The target was a cyclophilin TM1367-like domain-containing protein from a candidate division WOR-3 bacterium, possibly just one domain of it: MEFLEPKRIKVNIGGVIFRGTLNDTKTATEIYRILPIQSRGEVWGQEIYFYIPVKLENEAPVTEVKLGDIAYWPEGHALCVFLGLTPLSPNTSKLIPAAPVTVVGKVEAKLGDFLKIKQFTVRIEKDLTAQK

The starting binder was an antibody Fv: VH: QVQLQQSDAELVKPGASVKISCKASGYTFTSSSMHWAKQKPEQGLEWIGYIIPIYDYTKYNEKFKGKATLTADKSSSTAYMQLNSLTSEDSAVYFCKRWLSGHWGQGTTLTVSS VL: DIQMTQSPASLSVSVGETVTITCRASENINDFLAWYQQKQGKSPQLLVYAADELEDGVPSRFSGSGSGTQYSLKINSLQSEDFGSYYCQHHTLYGHTFGGGTRLEIK

The predicted pose of the binder on its target:
Amino acid sequence: MEFLEPKRIKVNIGGVIFRGTLNDTKTATEIYRILPIQSRGEVWGQEIYFYIPVKLENEAPVTEVKLGDIAYWPEGHALCVFLGLTPLSPNTSKLIPAAPVTVVGKVEAKLGDFLKIKQFTVRIEKDLTAQK
Amino acid sequence: QVQLQQSDAELVKPGASVKISCKASGYTFTSSSMHWAKQKPEQGLEWIGYIIPIYDYTKYNEKFKGKATLTADKSSSTAYMQLNSLTSEDSAVYFCKRWLSGHWGQGTTLTVSS
Amino acid sequence: DIQMTQSPASLSVSVGETVTITCRASENINDFLAWYQQKQGKSPQLLVYAADELEDGVPSRFSGSGSGTQYSLKINSLQSEDFGSYYCQHHTLYGHTFGGGTRLEIK
């Protein structure tokens, strides 16, 4: 029953695996329904962004995100994964996206995880193994 | 619906400055980017730069640094491009546009007479 | 700065023919590539984004393809309304350089 269980996800970026959840926004719900998604990612500082096949409004825009956040960037038709400083960020406690985004989830991440990634093909999928 | 309405054509003398406007409606101006492009007669498009109004952040094509200055007035949802030290090479149609949408302004023709 | 090399610069073709226009980026742009059509005296119109995603309302005879540094726009069964100029553009957060354009003329 979806009301009682988190939307667990696995994000594979170039073979580096991040586990997390999508939240209860309408945006996150629509993204979860169409998983898996695989796309070529691009970097901006220590943010990775990649196209997703949805055209949704900016439901709950924020100008600051946290390490490990996954956010939807409507203008870019993209999901963004924040693994460290962006070029607009003053420090690691205040990560600034290129434009206001709707946070749709998070993955568990540590500073320095970005440096483990050598190529940026991204696959995001439901993590059904976490139900065990 | 999204509309980008640009200011009228300009006829100016060499050495002057001009400020072209682009008034946006039908979307959230402050949280979106606004791009500018140049098209000389019978030539292709050149990207000038963009502004993100909520951050007052600009990114320029290196070719246009010092020539163009991008600003925005968040209260009027209007982006501006100022062109300085005009020469005949600056005679062109200038467009504002959104990032990946099909929405472009109608163009502003600038003529710099010698 | 990423350079975009577009070819051919011009093409004369007949209605019903298939046309391919190409764009090469100076470095990998990871499918962050758009195609525009411009009619004379008009603003450009978006045809394709993300290398192969067709903009709503664009006829299915248009298609985009490619990856890495090499991208193409294909027009199957050319119609009289398809002539005009075509431009590619990369659209990463680092810049938005246009290709040099392709003028498509009716033979």
């Amino acid at each position: 029953m979806e009301f009682l269980e988190p939307k667990r996800i696995k994000v594979n970026i170039g073979g580096v695996i991040f586990r997390g959840t999508l939240n209860d926004t309408k945006t996150a719900t629509e993204i979860y329904r169409i998983l898996p998604i695989q796309s070529r990612g691009e970097v901006w500082g220590q943010e990775i962004y990649f196209y997703i096949p949805v055209k949704l409004e900016n439901e709950a825009p924020v100008t600051e995100v946290k390490l490990g956040d996954i956010a939807y960037w409507p203008e870019g038709h993209a999901l963004c994964v924040f693994l460290g400083l962006t070029p607009l960020s003053p420090n690691t406690s205040k990560l600034i996206p290129a434009a206001p985004v709707t946070v749709v989830g998070k993955v568990e991440a540590k500073l320095g995880d970005f440096l483990k990634i050598k190529q940026f093909t991204v696959r995001i999928e439901k993590d059904l193994t976490a139900q065990k | 619906q999204v509309q980008l309405q640009q200011s009228d054509a300009e006829l100016v003398k060499p050495g002057a400055s001009v400020k072209i406007s682009c008034k946006a409606s039908g979307y959230t101006f402050t949280s979106s980017s606004m791009h500018w492009a140049k098209q000389k007669p019978e030539q292709g498009l050149e990207w000038i730069g963009y502004i993100i109004p909520i951050y007052d952040y600009t990114k320029y094509n290196e070719k246009f640094k010092g020539k163009a200055t991008l600003t925005a007035d968040k209260s009027s949802s209007t982006a501006y491009m100022q062109l300085n030290s005009l020469t005949s090479e600056d005679s062109a149609v200038y467009f504002c546009k959104r990032w990946l949408s099909g929405h472009w302004g109608q163009g502003t023709t600038l003529t710099v007479s010698s | 700065d990423i350079q975009m090399t577009q070819s051919p610069a011009s093409l004369s073709v007949s209605v019903g023919e298939t046309v391919t226009i190409t764009c090469r980026a100076s470095e990998n742009i990871n499918d962050f590539l758009a195609w525009y059509q411009q009619k004379q005296g008009k603003s450009p119109q978006l045809l394709v984004y993300a290398a192969d995603e067709l903009e709503d309302g664009v006829p299915s005879r248009f298609s985009g393809s490619g990856s890495g540094t090499q991208y193409s726009l294909k027009i199957n069964s050319l119609q009289s309304e398809d002539f005009g100029s075509y431009y590619c553009q990369h659209h990463t957060l680092y810049g938005h350089t246009f290709g040099g354009g392709t003028r498509l003329e009716i033979k």

Numbering runs sequentially along each chain. Binder residues carry HC (heavy chain) or LC (light chain), and all others are the target's. The structures and binding changes described here were computed, not measured.

The site combined an aromatic patch (Trp44, Tyr49, Tyr51, Trp73), a largely nonpolar loop surface (Leu88, Ile96 to Pro100) and the polar residues Arg40, Glu42, Lys55, Glu75 and His77. Each mutant was built on the parent sequence, meaning the best design so far.

The first mutant was HC I54H + HC Y55S, in CDR-H2. HC Ile54 lay against Pro100, while HC Tyr55 covered Thr63, Leu88 and Ile96 and hydrogen-bonded to the Pro97 backbone. With these edits in place, predicted binding was weaker. The histidine reached Thr63 and Pro100, but the serine made no lasting contact, probably being too short to replace the ring.

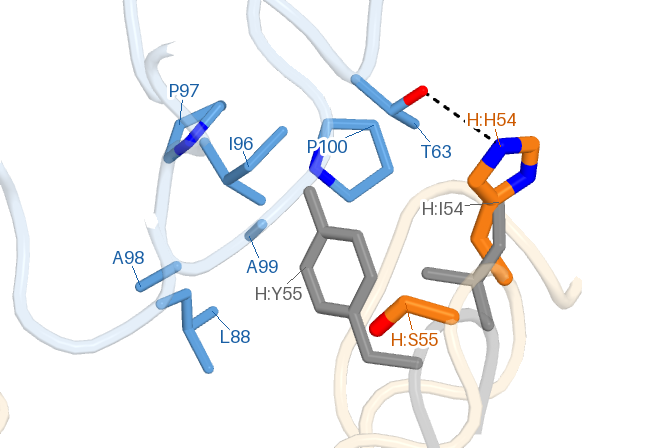
HC I54H + HC Y55S near Thr63, Leu88 and Pro100, with old side chains gray, new ones orange and target residues blue. Here and below, any dashes link polar atoms that lie close in one sampled model; the text goes by what most predictions agree on, which may be fewer bonds.

HC Y55P + HC L100I changed the same tyrosine and a CDR-H3 leucine resting on Tyr51 and His77. For this pair, predicted binding was far lower. The complex could not be modelled reliably. Proline may have bent the loop as well as removing the ring.

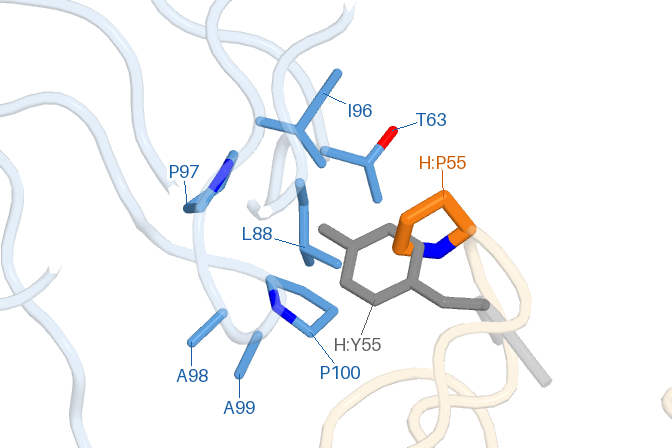
HC Y55P beside Thr63, Leu88, Ile96 and Pro97.

HC L100T + LC Y94Q replaced that leucine and a CDR-L3 tyrosine that lay on Trp44 and bonded to the Gly45 backbone. Affinity was expected to increase, and this became the parent sequence. The threonine only brushed Glu75 and His77, and the glutamine Val43, Trp44 and Gly45. HC Ser32 gained a hydrogen bond to Glu75, but LC Glu55 lost its salt bridge to Lys55, so the contacts offered no clear explanation.

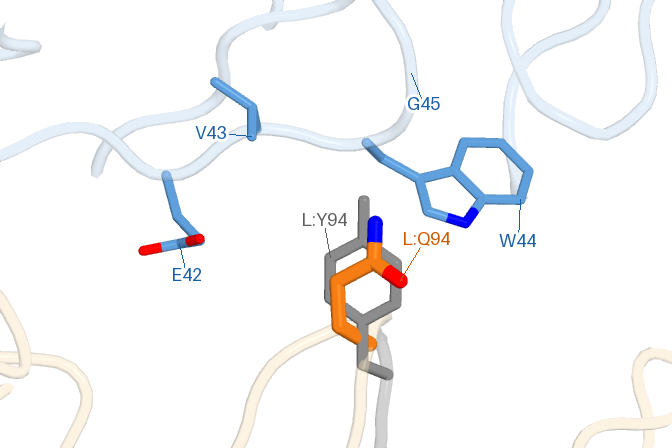
LC Y94Q beside Val43, Trp44 and Gly45.

HC Y55F + LC Y49E removed the hydroxyl that bonded to Pro97 and a framework tyrosine touching Lys55 and His77. Next to the parent sequence, this mutant was predicted to bind far worse. Its placement was uncertain, and either the missing hydroxyl or the swap of a ring for an acid could have been responsible.

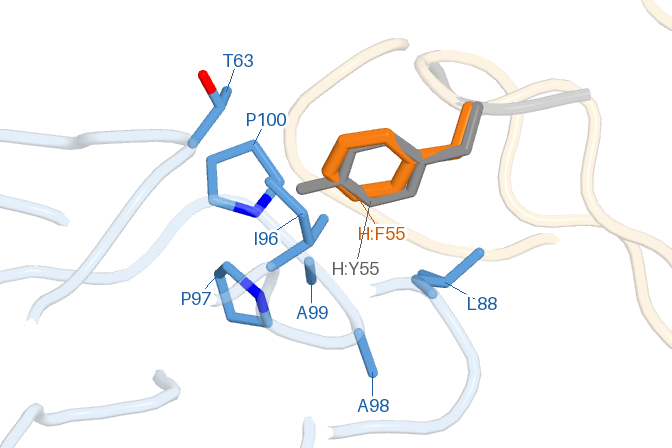
HC Y55F beside Leu88, Ile96 and Pro97.

In HC I54T + LC L93A, the old isoleucine grazed Thr63 and Pro100. The CDR-L3 leucine nestled among Trp44, Tyr49, Trp73 and Ala98, its backbone bonded to Tyr49. With both edits in place, predicted binding fell sharply. No dependable model emerged, but alanine would likely have left that hydrophobic pocket underfilled.

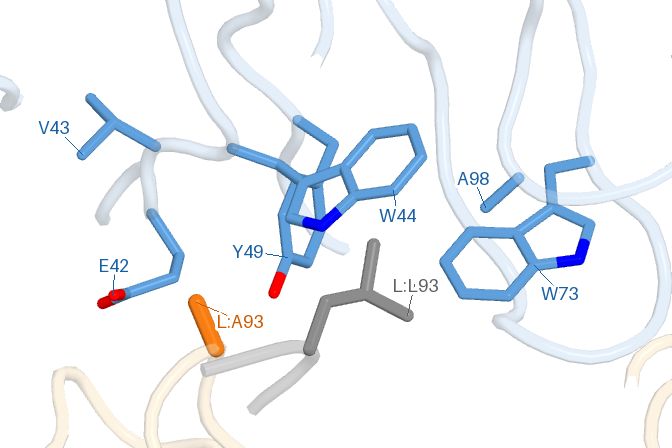
LC L93A among Trp44, Tyr49, Trp73 and Ala98.

HC I52L + HC W99H altered a CDR-H2 contact with Ala98 and a CDR-H3 tryptophan lying against Trp73 and Glu75. Here, computed binding was lower. Both new residues kept those partners, and the backbone of HC His99 bonded to Glu75. The smaller ring may have buried less surface, though LC Phe32 also slipped off Tyr51.

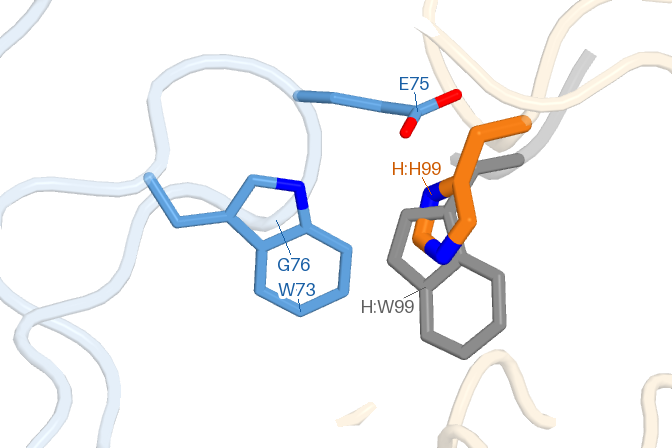
HC W99H beside Trp73, Glu75 and Gly76.

HC S33D + LC D31Y changed a CDR-H1 serine just touching Glu75 and a CDR-L1 aspartate skimming Arg40 and Tyr51. Affinity was expected to decrease greatly. No binding arrangement could be trusted. Plausibly, the edits set one acid against Glu75 while removing another that complemented Arg40.

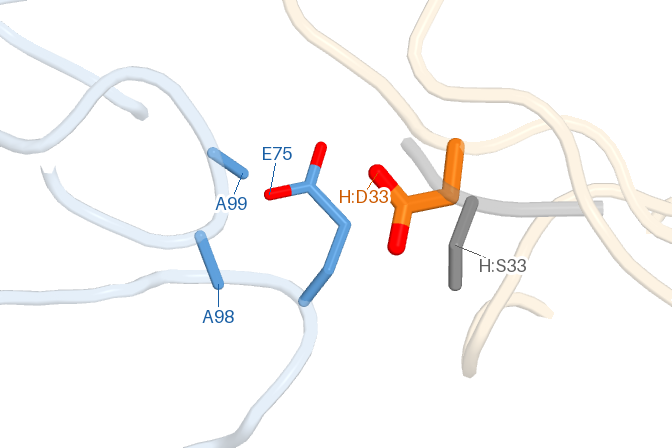
HC S33D near Glu75.

LC N30V + LC L93R replaced a CDR-L1 asparagine against Arg40 and the leucine in the aromatic pocket. Relative to the parent sequence, the mutant bound far worse in the prediction. The valine touched Arg40, Gly41 and Glu42, and the arginine kept the leucine's contacts while adding a salt bridge to Glu47. That bridge may not have repaid the cost of burying a charge among nonpolar groups.

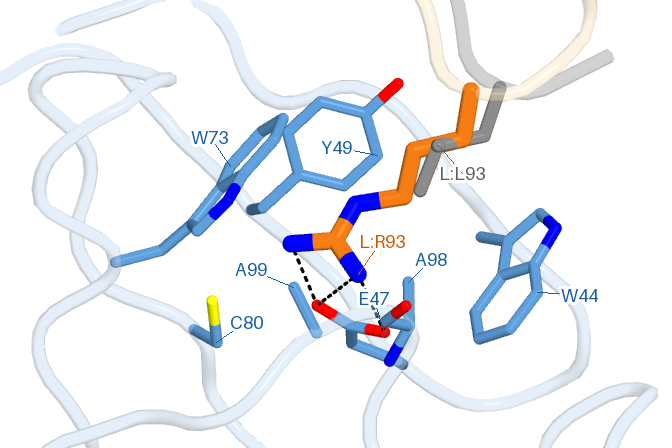
LC L93R among Trp44, Glu47, Tyr49 and Trp73.

HC S101K + LC G95S changed a CDR-H3 serine at the edge of Glu75 and a CDR-L3 glycine with no lasting contact. With these in place, predicted binding improved, and both were carried forward. The lysine only grazed Pro74, Glu75 and His77, and the new serine stayed clear. HC Ser33 gained hydrogen bonds to Glu75, although HC Ser32 and HC Arg98 lost their polar links to it. Added positive charge near this acid may have helped.

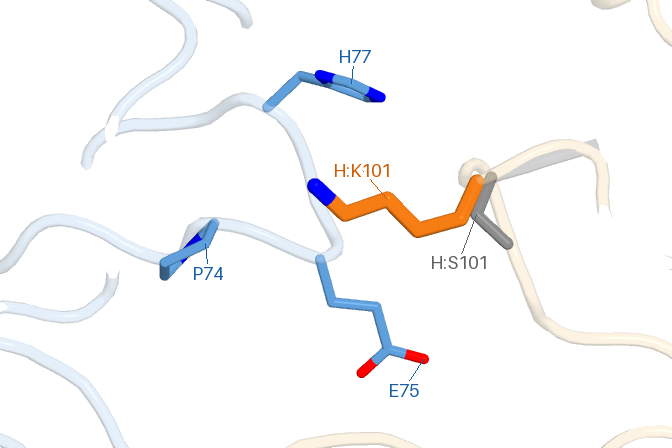
HC S101K beside Pro74, Glu75 and His77.

HC T100R + LC E55W came next. The threonine now hydrogen-bonded to His77 and the Glu75 backbone, while the CDR-L2 glutamate lightly touched Lys55. For this mutant, predicted binding was much lower. The arginine reached Tyr51, Gly76 and His77, and the tryptophan also met His77. Two bulky groups may have crowded that corner, and an acid facing Lys55 was gone.

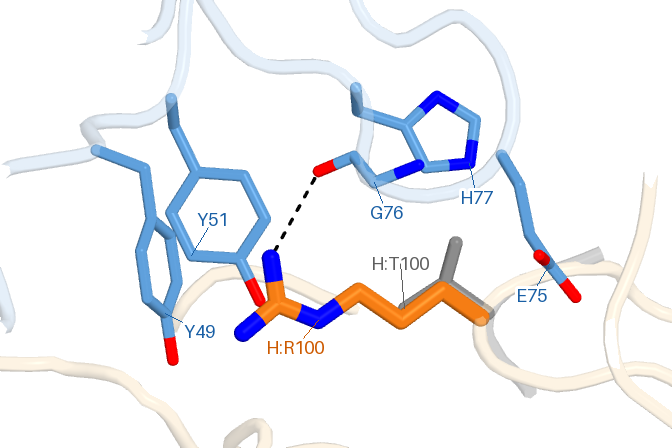
HC T100R beside Tyr51, Gly76 and His77.

HC I54V + HC T100S shortened the isoleucine on Pro100 and the same hydrogen-bonding threonine. Affinity was expected to stay about level, and the parent sequence was kept. Valine still reached Pro100, while serine made no persistent contact, suggesting that the threonine's bonds were dispensable.

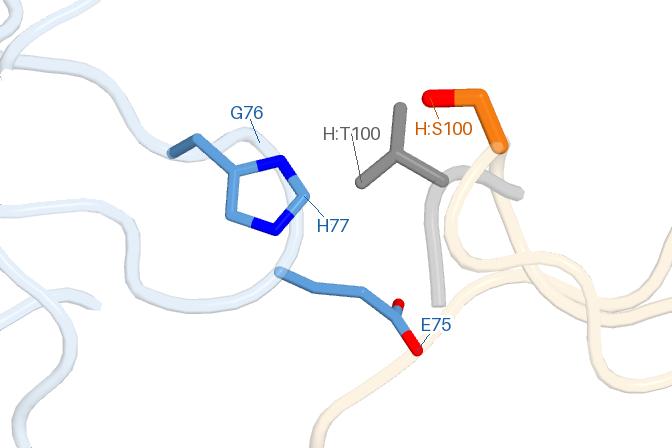
HC T100S near Glu75 and His77.

HC S31M + LC E53M replaced a CDR-H1 serine that skimmed Glu75, Ala99 and Pro100 and a CDR-L2 glutamate with no stable contact. Next to the parent sequence, this mutant was predicted to bind better, and took its place. HC Met31 settled against Pro61 and Pro100, while LC Met53 stayed off the target. Nonpolar contact with the prolines was the likelier cause, though neither edit was tried alone.

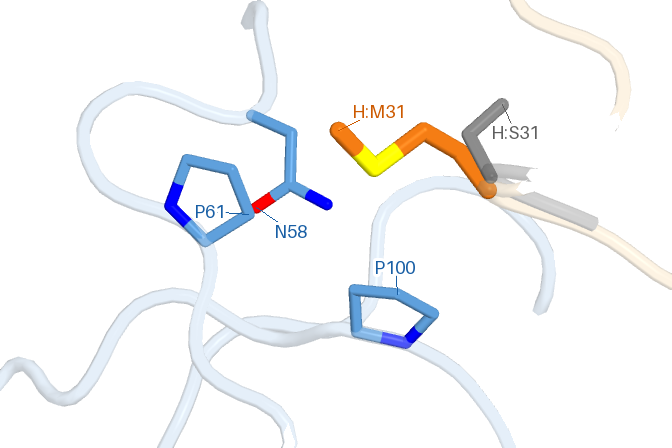
HC S31M beside Pro61 and Pro100.

LC Y49Q + LC L93P changed the tyrosine on His77 and the pocket leucine. With this pair in place, modelled binding was far weaker. The glutamine added a hydrogen bond to His77. The proline kept Trp44, Trp73 and Ala98 but lost Tyr49, including the backbone bond, probably because proline has no amide hydrogen to donate.

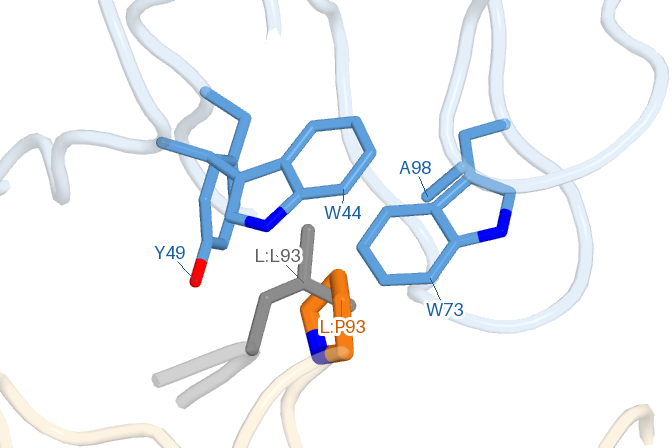
LC L93P among Trp44, Tyr49, Trp73 and Ala98.

HC K101L + LC Q94I replaced residues now resting on His77 and Trp44, respectively. For these edits, predicted binding was lower. The leucine lost contact, the isoleucine only grazed Trp44, and HC Ser33 lost its bonds to Glu75 as other links to that acid returned. This fitted a benefit from the lysine without isolating it.

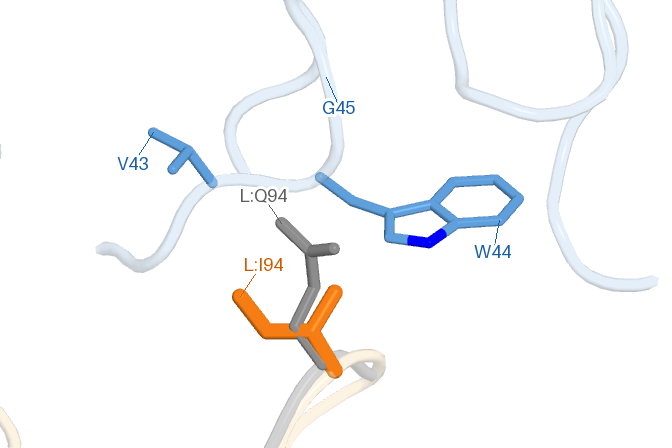
LC Q94I beside Val43, Trp44 and Gly45.

HC W99Y + LC F32R exchanged the tryptophan on Trp73, Glu75 and Gly76 and a CDR-L1 phenylalanine spanning Gly41, Glu42, Tyr49 and Tyr51. Affinity was expected to decrease. The tyrosine lost Gly76, and the arginine traded some packing for hydrogen bonds to the Arg40 and Tyr49 backbones. Broad nonpolar rings seemed to suit these surfaces better.

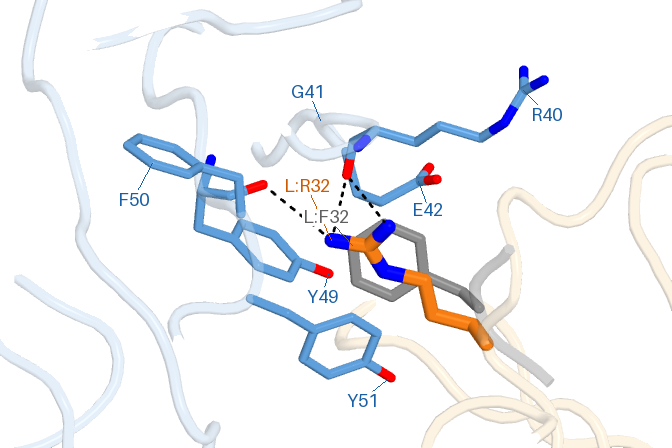
LC F32R beside Arg40, Glu42, Tyr49 and Tyr51.

HC I52H + LC L93P altered the isoleucine on Ala98 and, again, the pocket leucine. Against the parent sequence, predicted binding was far worse. The histidine shifted to Ala99 and Pro100, and the proline again lost Tyr49. The same result with a different partner edit pointed toward the proline.

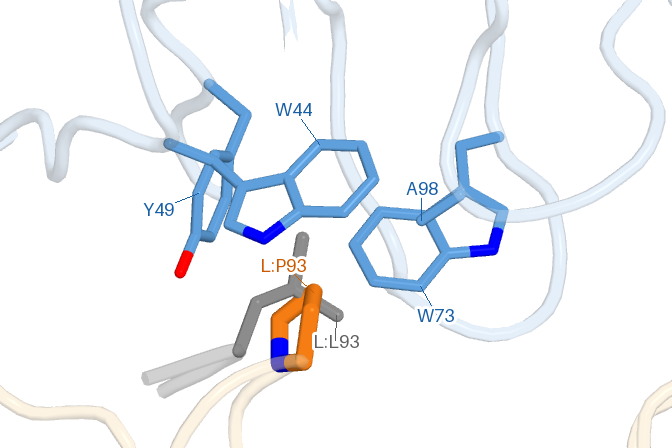
LC L93P near Trp44, Tyr49 and Trp73.

HC Y57E + LC T92N replaced a CDR-H2 tyrosine on Leu88 and a CDR-L3 threonine on Glu42. With them in place, predicted binding dropped steeply. The glutamate still met Leu88, and the asparagine moved to Tyr49. A charge against leucine was probably unfavorable, though both edits may have contributed.

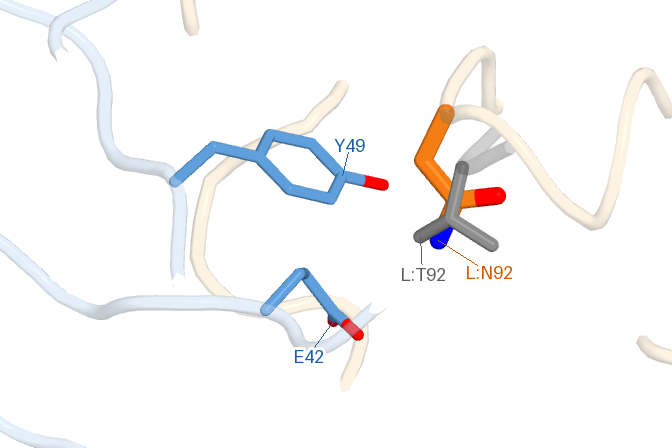
LC T92N beside Glu42 and Tyr49.

The best design, predicted to bind far better than the start, carried HC S31M + HC L100T + HC S101K + LC E53M + LC Y94Q + LC G95S: VH: QVQLQQSDAELVKPGASVKISCKASGYTFTMSSMHWAKQKPEQGLEWIGYIIPIYDYTKYNEKFKGKATLTADKSSSTAYMQLNSLTSEDSAVYFCKRWTKGHWGQGTTLTVSS VL: DIQMTQSPASLSVSVGETVTITCRASENINDFLAWYQQKQGKSPQLLVYAADMLEDGVPSRFSGSGSGTQYSLKINSLQSEDFGSYYCQHHTLQSHTFGGGTRLEIK

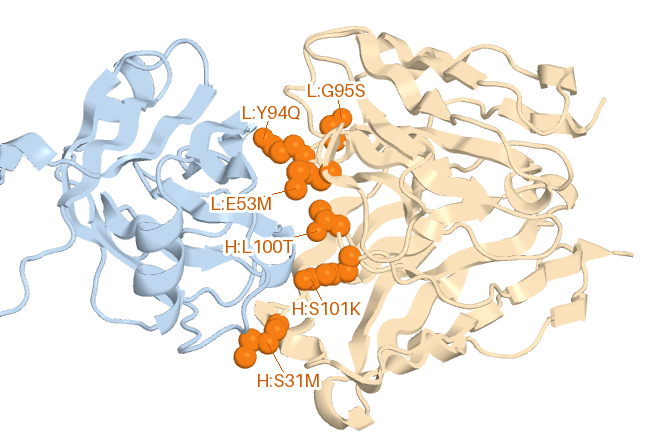
The final complex, with the target pale blue, the binder pale orange and changed side chains as orange spheres.

Although the edits were always paired, the predictions favored a consistent set of anchors. These were leucine at LC 93, filling the aromatic pocket and bonding to Tyr49 through its backbone, and tyrosine at HC 55, covering the Leu88 loop surface and bonding to Pro97. Aromatic rings at HC 57, HC 99, LC 32 and LC 49 appeared to support them.

Around these, the predictions favored methionine at HC 31 against the prolines, serine at HC 33 and lysine at HC 101 near Glu75, a small hydroxyl residue at HC 100, glutamine at LC 94, and acids facing Arg40 and Lys55. They disfavored shrinking the anchors, proline at either one, charges against nonpolar surfaces, an acid beside Glu75 and extra bulk around His77, even where an edit added a hydrogen bond or salt bridge.